Substitutions in a minibinder against a PIN domain protein

The target is a PIN domain-containing protein from Thermoproteaceae.

Target sequence: MSKNVHLFADTSVLARIIYVVATTRVSNRPKPLVEIAMEQGLVIYIDKAVDRELPGALMNILRSVDRARHGWLHLDVESMFNIALTAYSDLAQSRHIRIVEDDGALARQRRALESRETRRVCWSEKVMNTLLSLGGYPRDDLEVLASLLYSYDLLATVPRRTATGITKGVLLFLTEDKKLAAFVEEELSCNDCVCGGLIKTMRYRELIQWIKSLATQSTNG

Starting binder sequence: DFSEDEVAMLAFDMLLLYANPAQTAELERLFRAHGGTDFGDDDALNDFLKSPAFRRFFRALKREAEGTPDEPFLDFLWALFFGGDDD

The two are predicted to dock like this:
């Protein structure tokens, strides 16, 4: 597992992760790389809004796949949906996927940071600027971005001692939304608000490649 | 709703999970030969997924998997890549 790297996903990537897990289960395929990585300690954090949106996003994927297939598989969309929701529930119950608001230690740190006037002002202004500049994004995306910034402050700005000194963490924001990803990388990598510079984005495809690179560095074959 | 191109790209993401390192390297080589530089460029990727080179690559995968437990999965991906109406 990568040192001091933290993952935070929006609905677009989480839905793909869960869909692929479900697909491999019904196809009797080996576990996907993300699930294997989770069993080896990878945690993906999400906002409560993502948990709320996930069923609709999974149904969108399933209906689109079903339309393209022209009915070649045995399982109907509803059966696949139930399998996907079960897969999500399993991963959440095993603490591989965690809602930021419900994680006890993170929630205590979040409450302590929210009481600090300087951080609250800076954090709130960045969220407000995000609202004004993103135009057309649904309210839940803005809520996810606020939770991303808060989670970055809690997870990635805590210094960590290494053999080479003290290092900051890296928060990987997992999103398929190219406009949002570009905004996050451009504004936060250059920002003066949230400790800057160490928020990166990945699409699902990039996440898979990143996990493969970890496996070639590891003995967990 | 996902477009046909988006479904094909989802199928490609699942193909990358299936592919071993040698197969992934060959996909990268074919993609570059088709003019691509990065799988993250959706337009370039979609053009590649429609190419004869990709179709030949995938057909070879299916041929190697005939009679194995992998065959139904690759048939599923084939349908996502090529089984739709191209009208």
């Amino acid at each position: 597992m990568s040192k001091n790297v933290h993952l935070f996903a929006d609905t677009s990537v989480l839905a793909r992760i869960i869909y692929v897990v479900a697909t491999t289960r019904v196809s009797n395929r080996p576990k996907p790389l993300v699930e294997i990585a989770m069993e080896q300690g990878l945690v993906i954090y999400i906002d409560k809004a993502v948990d709320r949106e996930l069923p609709g996003a999974l149904m969108n994927i399933l209906r689109s796949v079903d339309r393209a297939r022209h009915g070649w598989l045995h399982l109907d969309v509803e059966s696949m949906f139930n399998i996907a929701l079960t897969a999500y529930s399993d991963l959440a119950q095993s603490r591989h996927i965690r809602i930021v608001e419900d994680d006890g230690a993170l929630a205590r740190q979040r409450r302590a940071l929210e009481s600090r006037e300087t951080r609250r002002v800076c954090w709130s202004e960045k969220v407000m600027n995000t609202l004004l500049s993103l135009g057309g994004y649904p309210r839940d995306d803005l809520e996810v971005l606020a939770s991303l910034l808060y989670s970055y402050d809690l997870l990635a700005t805590v210094p960590r001692r290494t053999a080479t000194g003290i290092t900051k963490g890296v928060l990987l924001f997992l999103t398929e939304d190219k406009k949002l990803a570009a905004f996050v990388e451009e504004e936060l990598s250059c920002n003066d608000c949230v400790c800057g510079g160490l928020i990166k984005t990945m699409r699902y495809r990039e996440l898979i490649q990143w996990i493969k690179s970890l496996a070639t560095q590891s003995t967990n074959g | 709703d996902f477009s046909e191109d988006e479904v094909a790209m989802l199928a490609f993401d699942m193909l990358l999970l299936y592919a071993n390192p040698a197969q992934t390297a060959e996909l990268e080589r074919l993609f570059r030969a088709h003019g691509g530089t990065d799988f993250g460029d959706d337009d370039a990727l979609n053009d590649f997924l429609k190419s004869p080179a990709f179709r030949r690559f995938f057909r070879a995968l299916k041929r190697e998997a005939e009679g194995t437990p992998d065959e139904p999965f690759l048939d599923f991906l084939w349908a996502l890549f090529f089984g739709g109406d191209d009208d």

All structures and binding changes described here are computed predictions, not experimental observations.

The starting binder is the first template, the design on which mutants are built and against which they are judged. Its T24 grazes target K212, and its G40 backbone hydrogen-bonds to target R203. Does T24E with G40M reduce the binder's hold on the target?

Prediction: No, the modelled hold becomes firmer. E24 forms a salt bridge with K212, while M40 keeps the backbone bond and packs against target R205 and E206. Either gain could be responsible, and both substitutions enter the template.

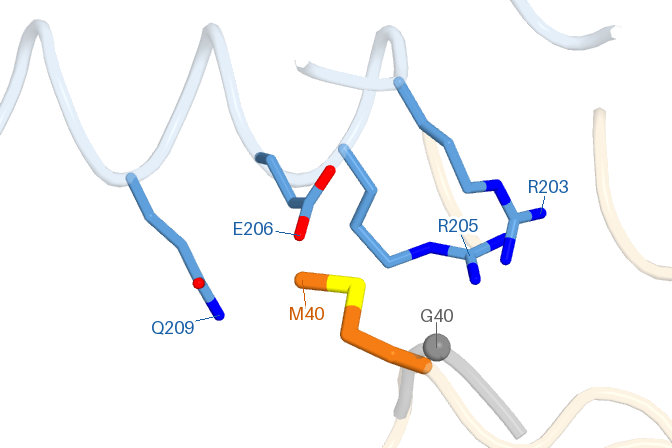
G40M near target R203, R205 and E206, with the old side chain gray, the new one orange and target residues blue. Here and below, any dashes link polar atoms that lie close in one sampled model; the description keeps to bonds found in a majority of the models.

Binder F2 lies against target R16, I61 and S64, and binder A79 against target R69. Would you expect F2M with A79L to destabilise the complex?

Prediction: No, computed stability stays about the same, and the template stands. M2 loses R16 but keeps I61 and S64, and L79 still meets R69, suggesting that other hydrophobic side chains can serve here.

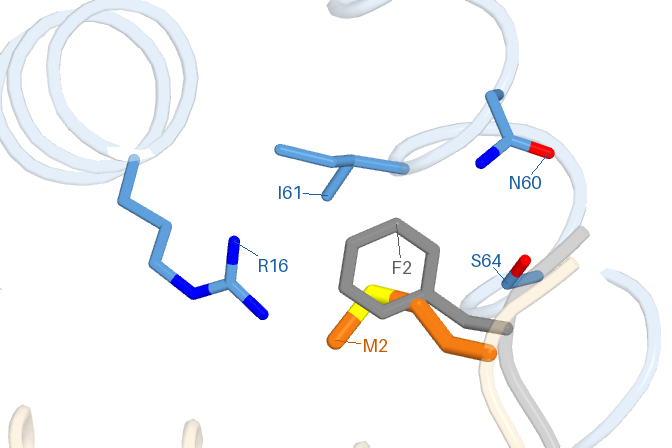
F2M beside target R16, I61 and S64.

Binder V7 touches target S64, while binder F76 rests on target V65, R69 and W72. Does V7L with F76Q weaken or strengthen the association?

Prediction: It greatly weakens the predicted association. L7 still touches S64, but Q76 keeps only W72. Lost hydrophobic packing may contribute, though the substitutions cannot be separated.

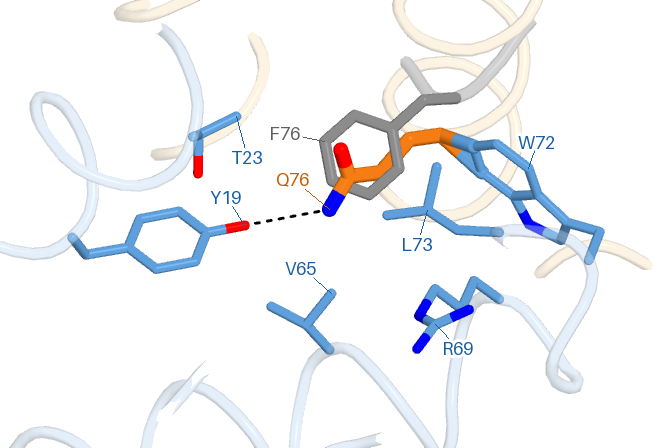
F76Q among target V65, R69 and W72.

V7I alters the same contact with target S64, and G83R replaces a binder glycine that skims target A68 and H70. True or false: this mutant would lose some binding.

Prediction: False; binding is expected to be roughly retained, and the template is unchanged. I7 adds contact with A68 and R83 only brushes target R69, apparently too little to matter.

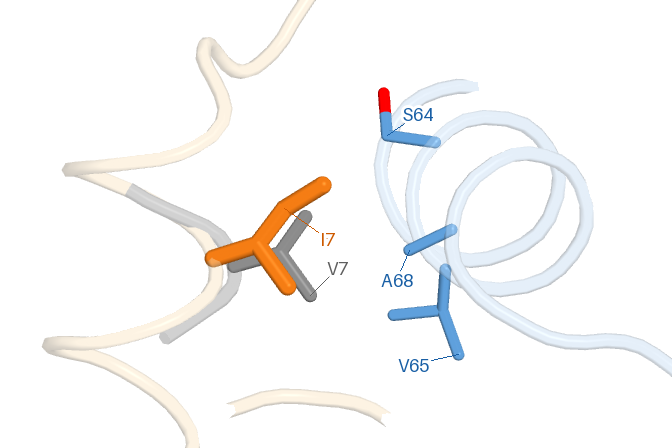
V7I beside target S64, V65 and A68.

Binder L45 scarcely reaches target R205, and binder A79 leans on target R69. Would a mutant with L45R and A79P outcompete the template?

Prediction: No, it is expected to lose badly. R45 brings positive charge close to target R203, and P79, though still touching R69, puts a proline in a helix. Repulsion and helix distortion are both plausible causes.

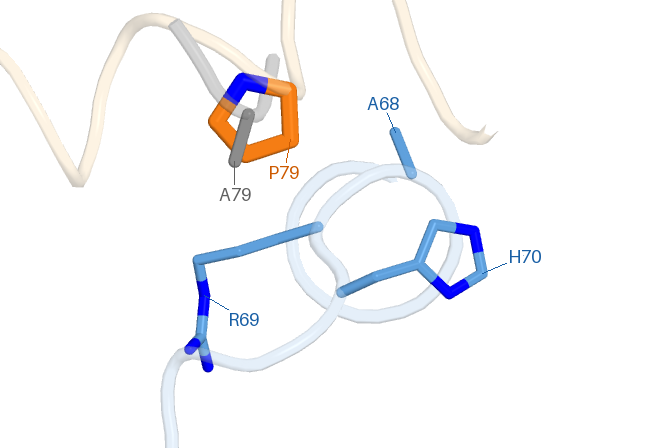
A79P beside target A68, R69 and H70.

In the binder's first helix, L10 touches target R16, while D13 packs against target Y204 and forms a salt bridge with R205. Does L10I with D13E loosen the binder's hold?

Prediction: Yes, the modelled hold is greatly reduced. I10 shifts to target Y19, and E13 touches Y204 and R205 without the salt bridge. That pairing may need aspartate's shorter reach as well as its charge.

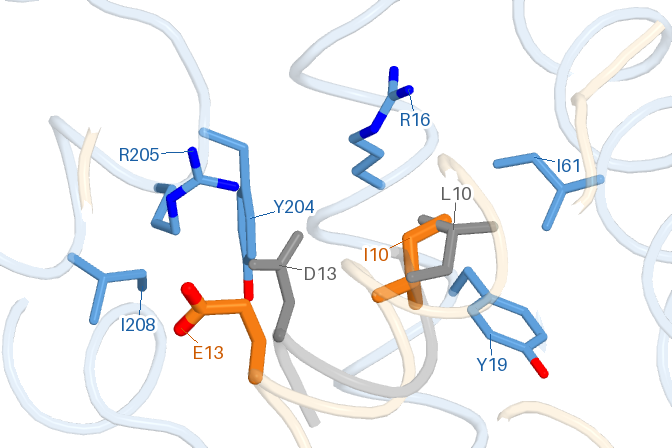
D13E and L10I with target R16, Y19, Y204 and R205.

Binder M9 grazes target R205, and binder F76 covers target V65, R69 and W72. Would you expect M9E with F76L to destabilise the complex?

Prediction: Yes, the computed complex is much less stable. E9 gains a backbone hydrogen bond to R205, but L76 loses V65. Reduced packing could be responsible, as could another acid close to binder D13.

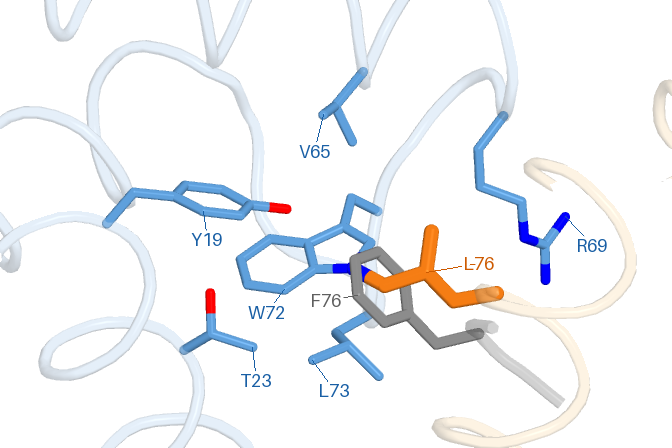
F76L among target V65, R69 and W72.

Binder V7 sits against target S64, and binder D42 forms salt bridges with target K178, R203 and R205. Does V7W with D42R weaken or strengthen the association?

Prediction: It sharply weakens the predicted association, and no reliable bound arrangement emerges. Arginine probably repels the basic cluster, and tryptophan may be too bulky for its site.

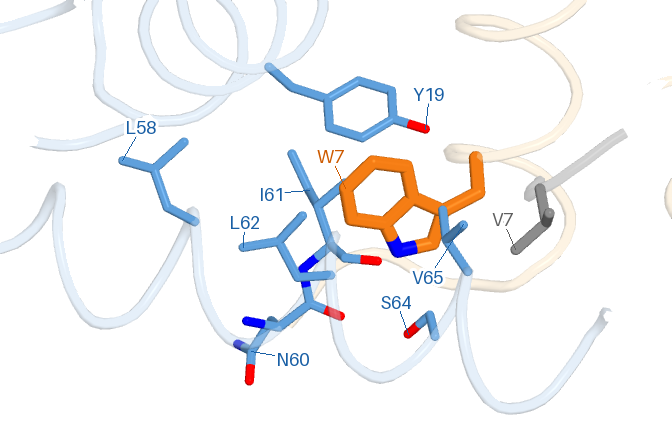
V7W, overlaid on the template's pose, near target I61, S64 and V65.

Binder F2 contacts target R16, I61 and S64, and binder F76 contacts target V65, R69 and W72. True or false: F2L with F76N would cost some binding.

Prediction: False; computed binding is about the same, so the template stays. L2 keeps only S64, and N76 trades its packing for a hydrogen bond to R69. Binder E4 gains a hydrogen bond to target H70, and binder A79 meets W72, which may compensate.

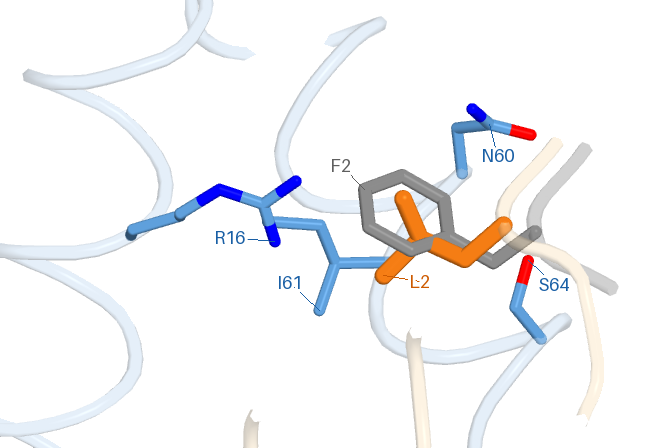
F2L beside target R16, I61 and S64.

Binder D13 touches target Y204 and pairs with R205, while binder M40 contacts target R203, R205 and E206. Would a mutant with D13Q and M40R outcompete the template?

Prediction: No, it is expected to fall far behind, and its placement on the target is uncertain. Removing an acid and adding a base probably both suit this arginine-rich patch poorly.

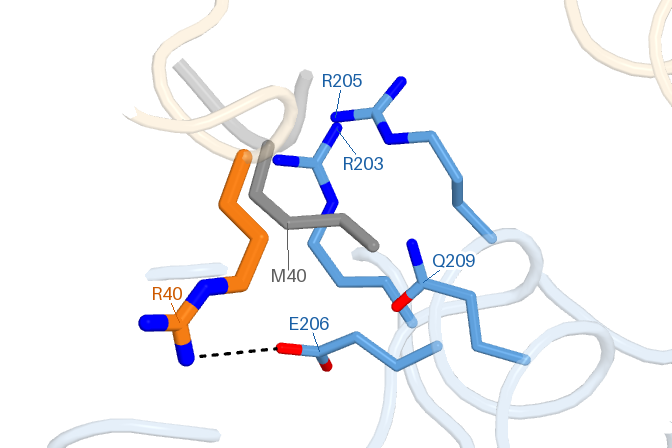
M40R near target R203, R205 and E206.

Binder M9 only brushes target R205, and binder E28 has no consistent target contact. Does M9Q with E28R reduce the binder's hold?

Prediction: No, the modelled hold becomes firmer. Q9 makes side-chain and backbone hydrogen bonds to R205, while R28 hardly reaches target Q209. The new bonds are the likelier explanation, although neither substitution is tested alone. Both join the template.

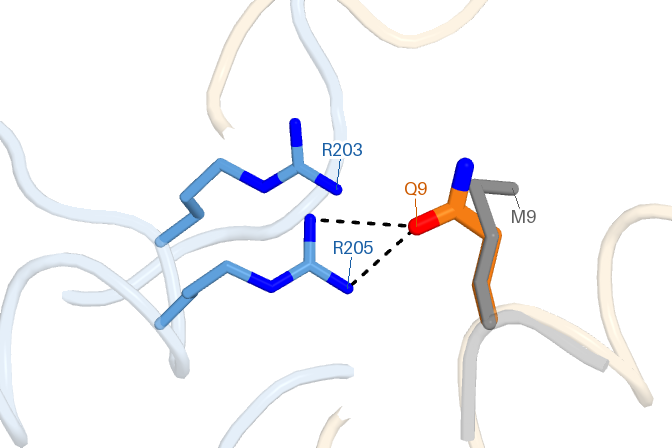
M9Q beside target R203 and R205.

Neither L16 nor P69 of the binder steadily touches the target. Would you expect L16Y with P69R to destabilise the complex?

Prediction: No, computed stability is about level, and the template is kept. Y16 packs against target I208, Q209 and K212, and R69 of the binder skims target N28 and P30. Binder Q9 loses its bonds to target R205, perhaps cancelling the gain.

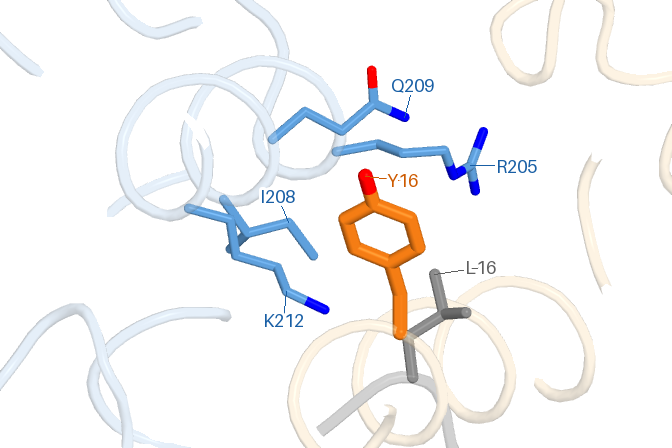
L16Y beside target I208, Q209 and K212.

Binder F2 rests on target R16, I61 and S64, and binder D42 now pairs with target K178 and R203. Does F2Y with D42N weaken or strengthen the association?

Prediction: It weakens the predicted association. Y2 loses R16, and N42 hydrogen-bonds to target R205, which binder Q9 releases. One neutral hydrogen bond probably cannot replace the lost salt bridges.

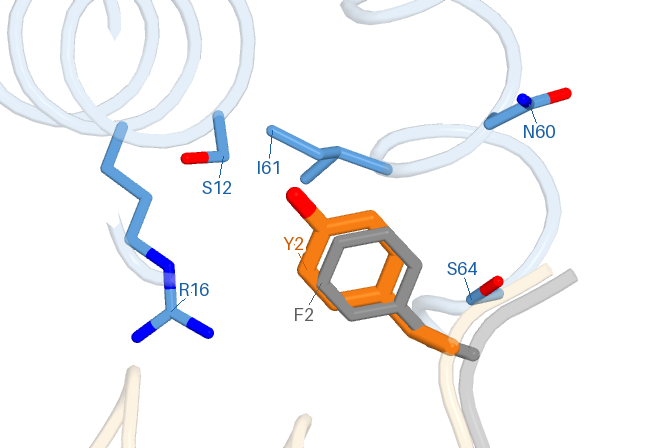
F2Y beside target R16, I61 and S64.

Binder D13 pairs with target R205, and binder D42 with target K178 and R203. True or false: D13N with D42Y would cost some binding.

Prediction: True, a large loss is predicted, with no dependable bound structure. The likely reason is that both acids facing the basic cluster are gone.

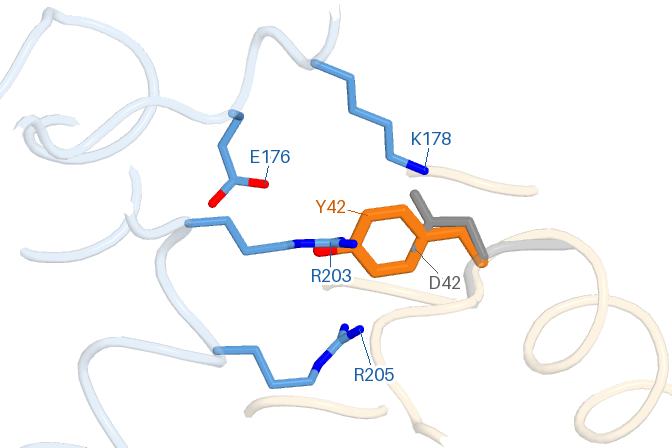
D42Y, overlaid on the template's pose, near target K178, R203 and R205.

Binder F2 packs against target R16, I61 and S64, and binder M40 against target R205 and E206. Would a mutant with F2T and M40Q outcompete the template?

Prediction: No, it is expected to lose by a wide margin. Q40 preserves methionine's contacts, but T2 keeps only S64, and binder D1 loses its salt bridge to target R67. A loosened binder N-terminus may contribute.

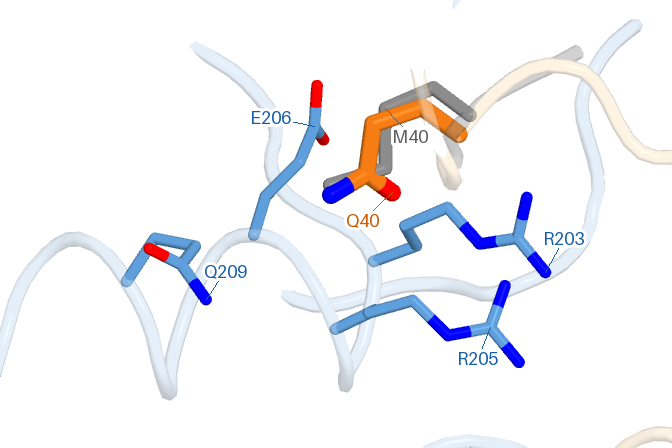
M40Q near target R203, R205 and E206.

F2V replaces the same binder ring beside target R16, I61 and S64, and L45I changes a residue that just reaches target R205. Does this pair reduce the binder's hold?

Prediction: Yes, the modelled hold is reduced. V2 exchanges R16 for target N60, I45 stays marginal, and binder D13 gains a salt bridge to R16. These contacts do not readily explain the decline.

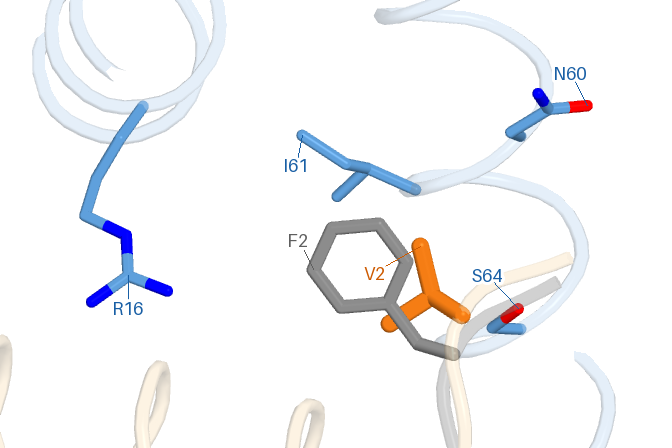
F2V beside target R16, N60, I61 and S64.

Binder D1 forms a salt bridge with target R67, and binder F39 a backbone hydrogen bond with target R205. Would you expect D1H with F39Q to destabilise the complex?

Prediction: Yes, strong destabilisation is computed. H1 makes only a hydrogen bond to R67, Q39 loses steady contact, and binder M40 no longer packs against target R205 and E206. F39 may help position its loop, though the lost charge could also matter.

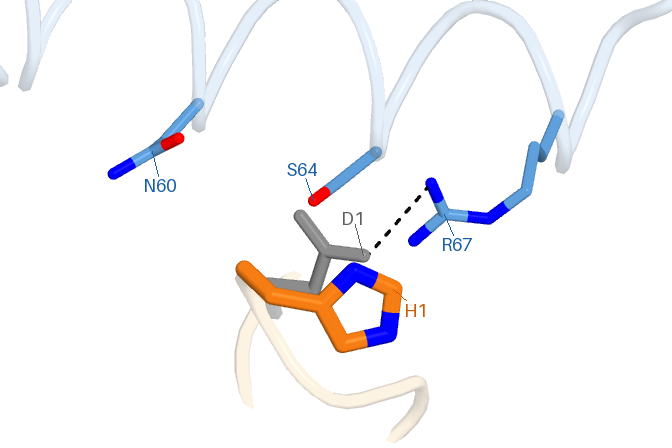
D1H near target N60, S64 and R67.

Binder M40 lies across target R205 and E206, and binder F76 across target V65, R69, W72 and L73. Does M40A with F76I weaken or strengthen the association?

Prediction: It greatly weakens the predicted association. A40 retains just the backbone bond to target R203, and I76 touches only W72. Smaller side chains probably give up too much packing across the two sites.

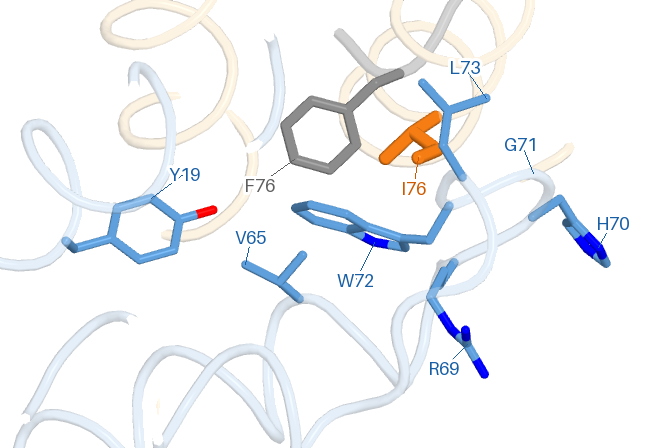
F76I among target V65, R69, W72 and L73.

The best design overall carries M9Q, T24E, E28R and G40M, and is predicted to bind far better than the starting binder.

Final binder sequence: DFSEDEVAQLAFDMLLLYANPAQEAELRRLFRAHGGTDFMDDDALNDFLKSPAFRRFFRALKREAEGTPDEPFLDFLWALFFGGDDD

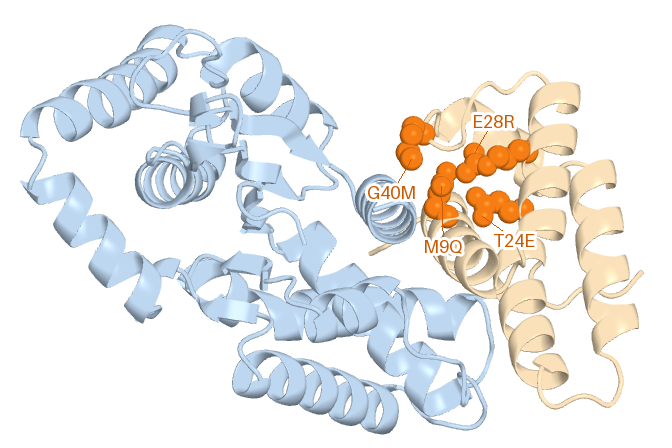
The final complex, with the target pale blue, the binder pale orange and side chains that differ from the start as orange spheres.

The predictions favor a binder that meets this target's basic residues with acids and hydrogen-bonding groups. Binder D13 and D42 are best kept as aspartates facing target K178, R203 and R205, supported by a neutral amide at Q9 and by the loop bearing F39 and the long, nonpolar M40. Binder D1, E24 and D70 add salt bridges to target R67, K212 and R29, respectively.

They also favor keeping phenylalanine at binder positions 2 and 76, against the target surface from I61 to L73. Neither ring is indispensable: mutants with methionine or leucine at 2 hold level, the latter alongside asparagine at 76, whereas those with glutamine, leucine or isoleucine at 76 fare far worse.

The predictions argue against removing or lengthening the central aspartates, placing arginine at binder positions 40, 42 or 45, and putting tryptophan at 7 or proline at 79. Because every mutant carries two substitutions, each of these single-position preferences remains an inference.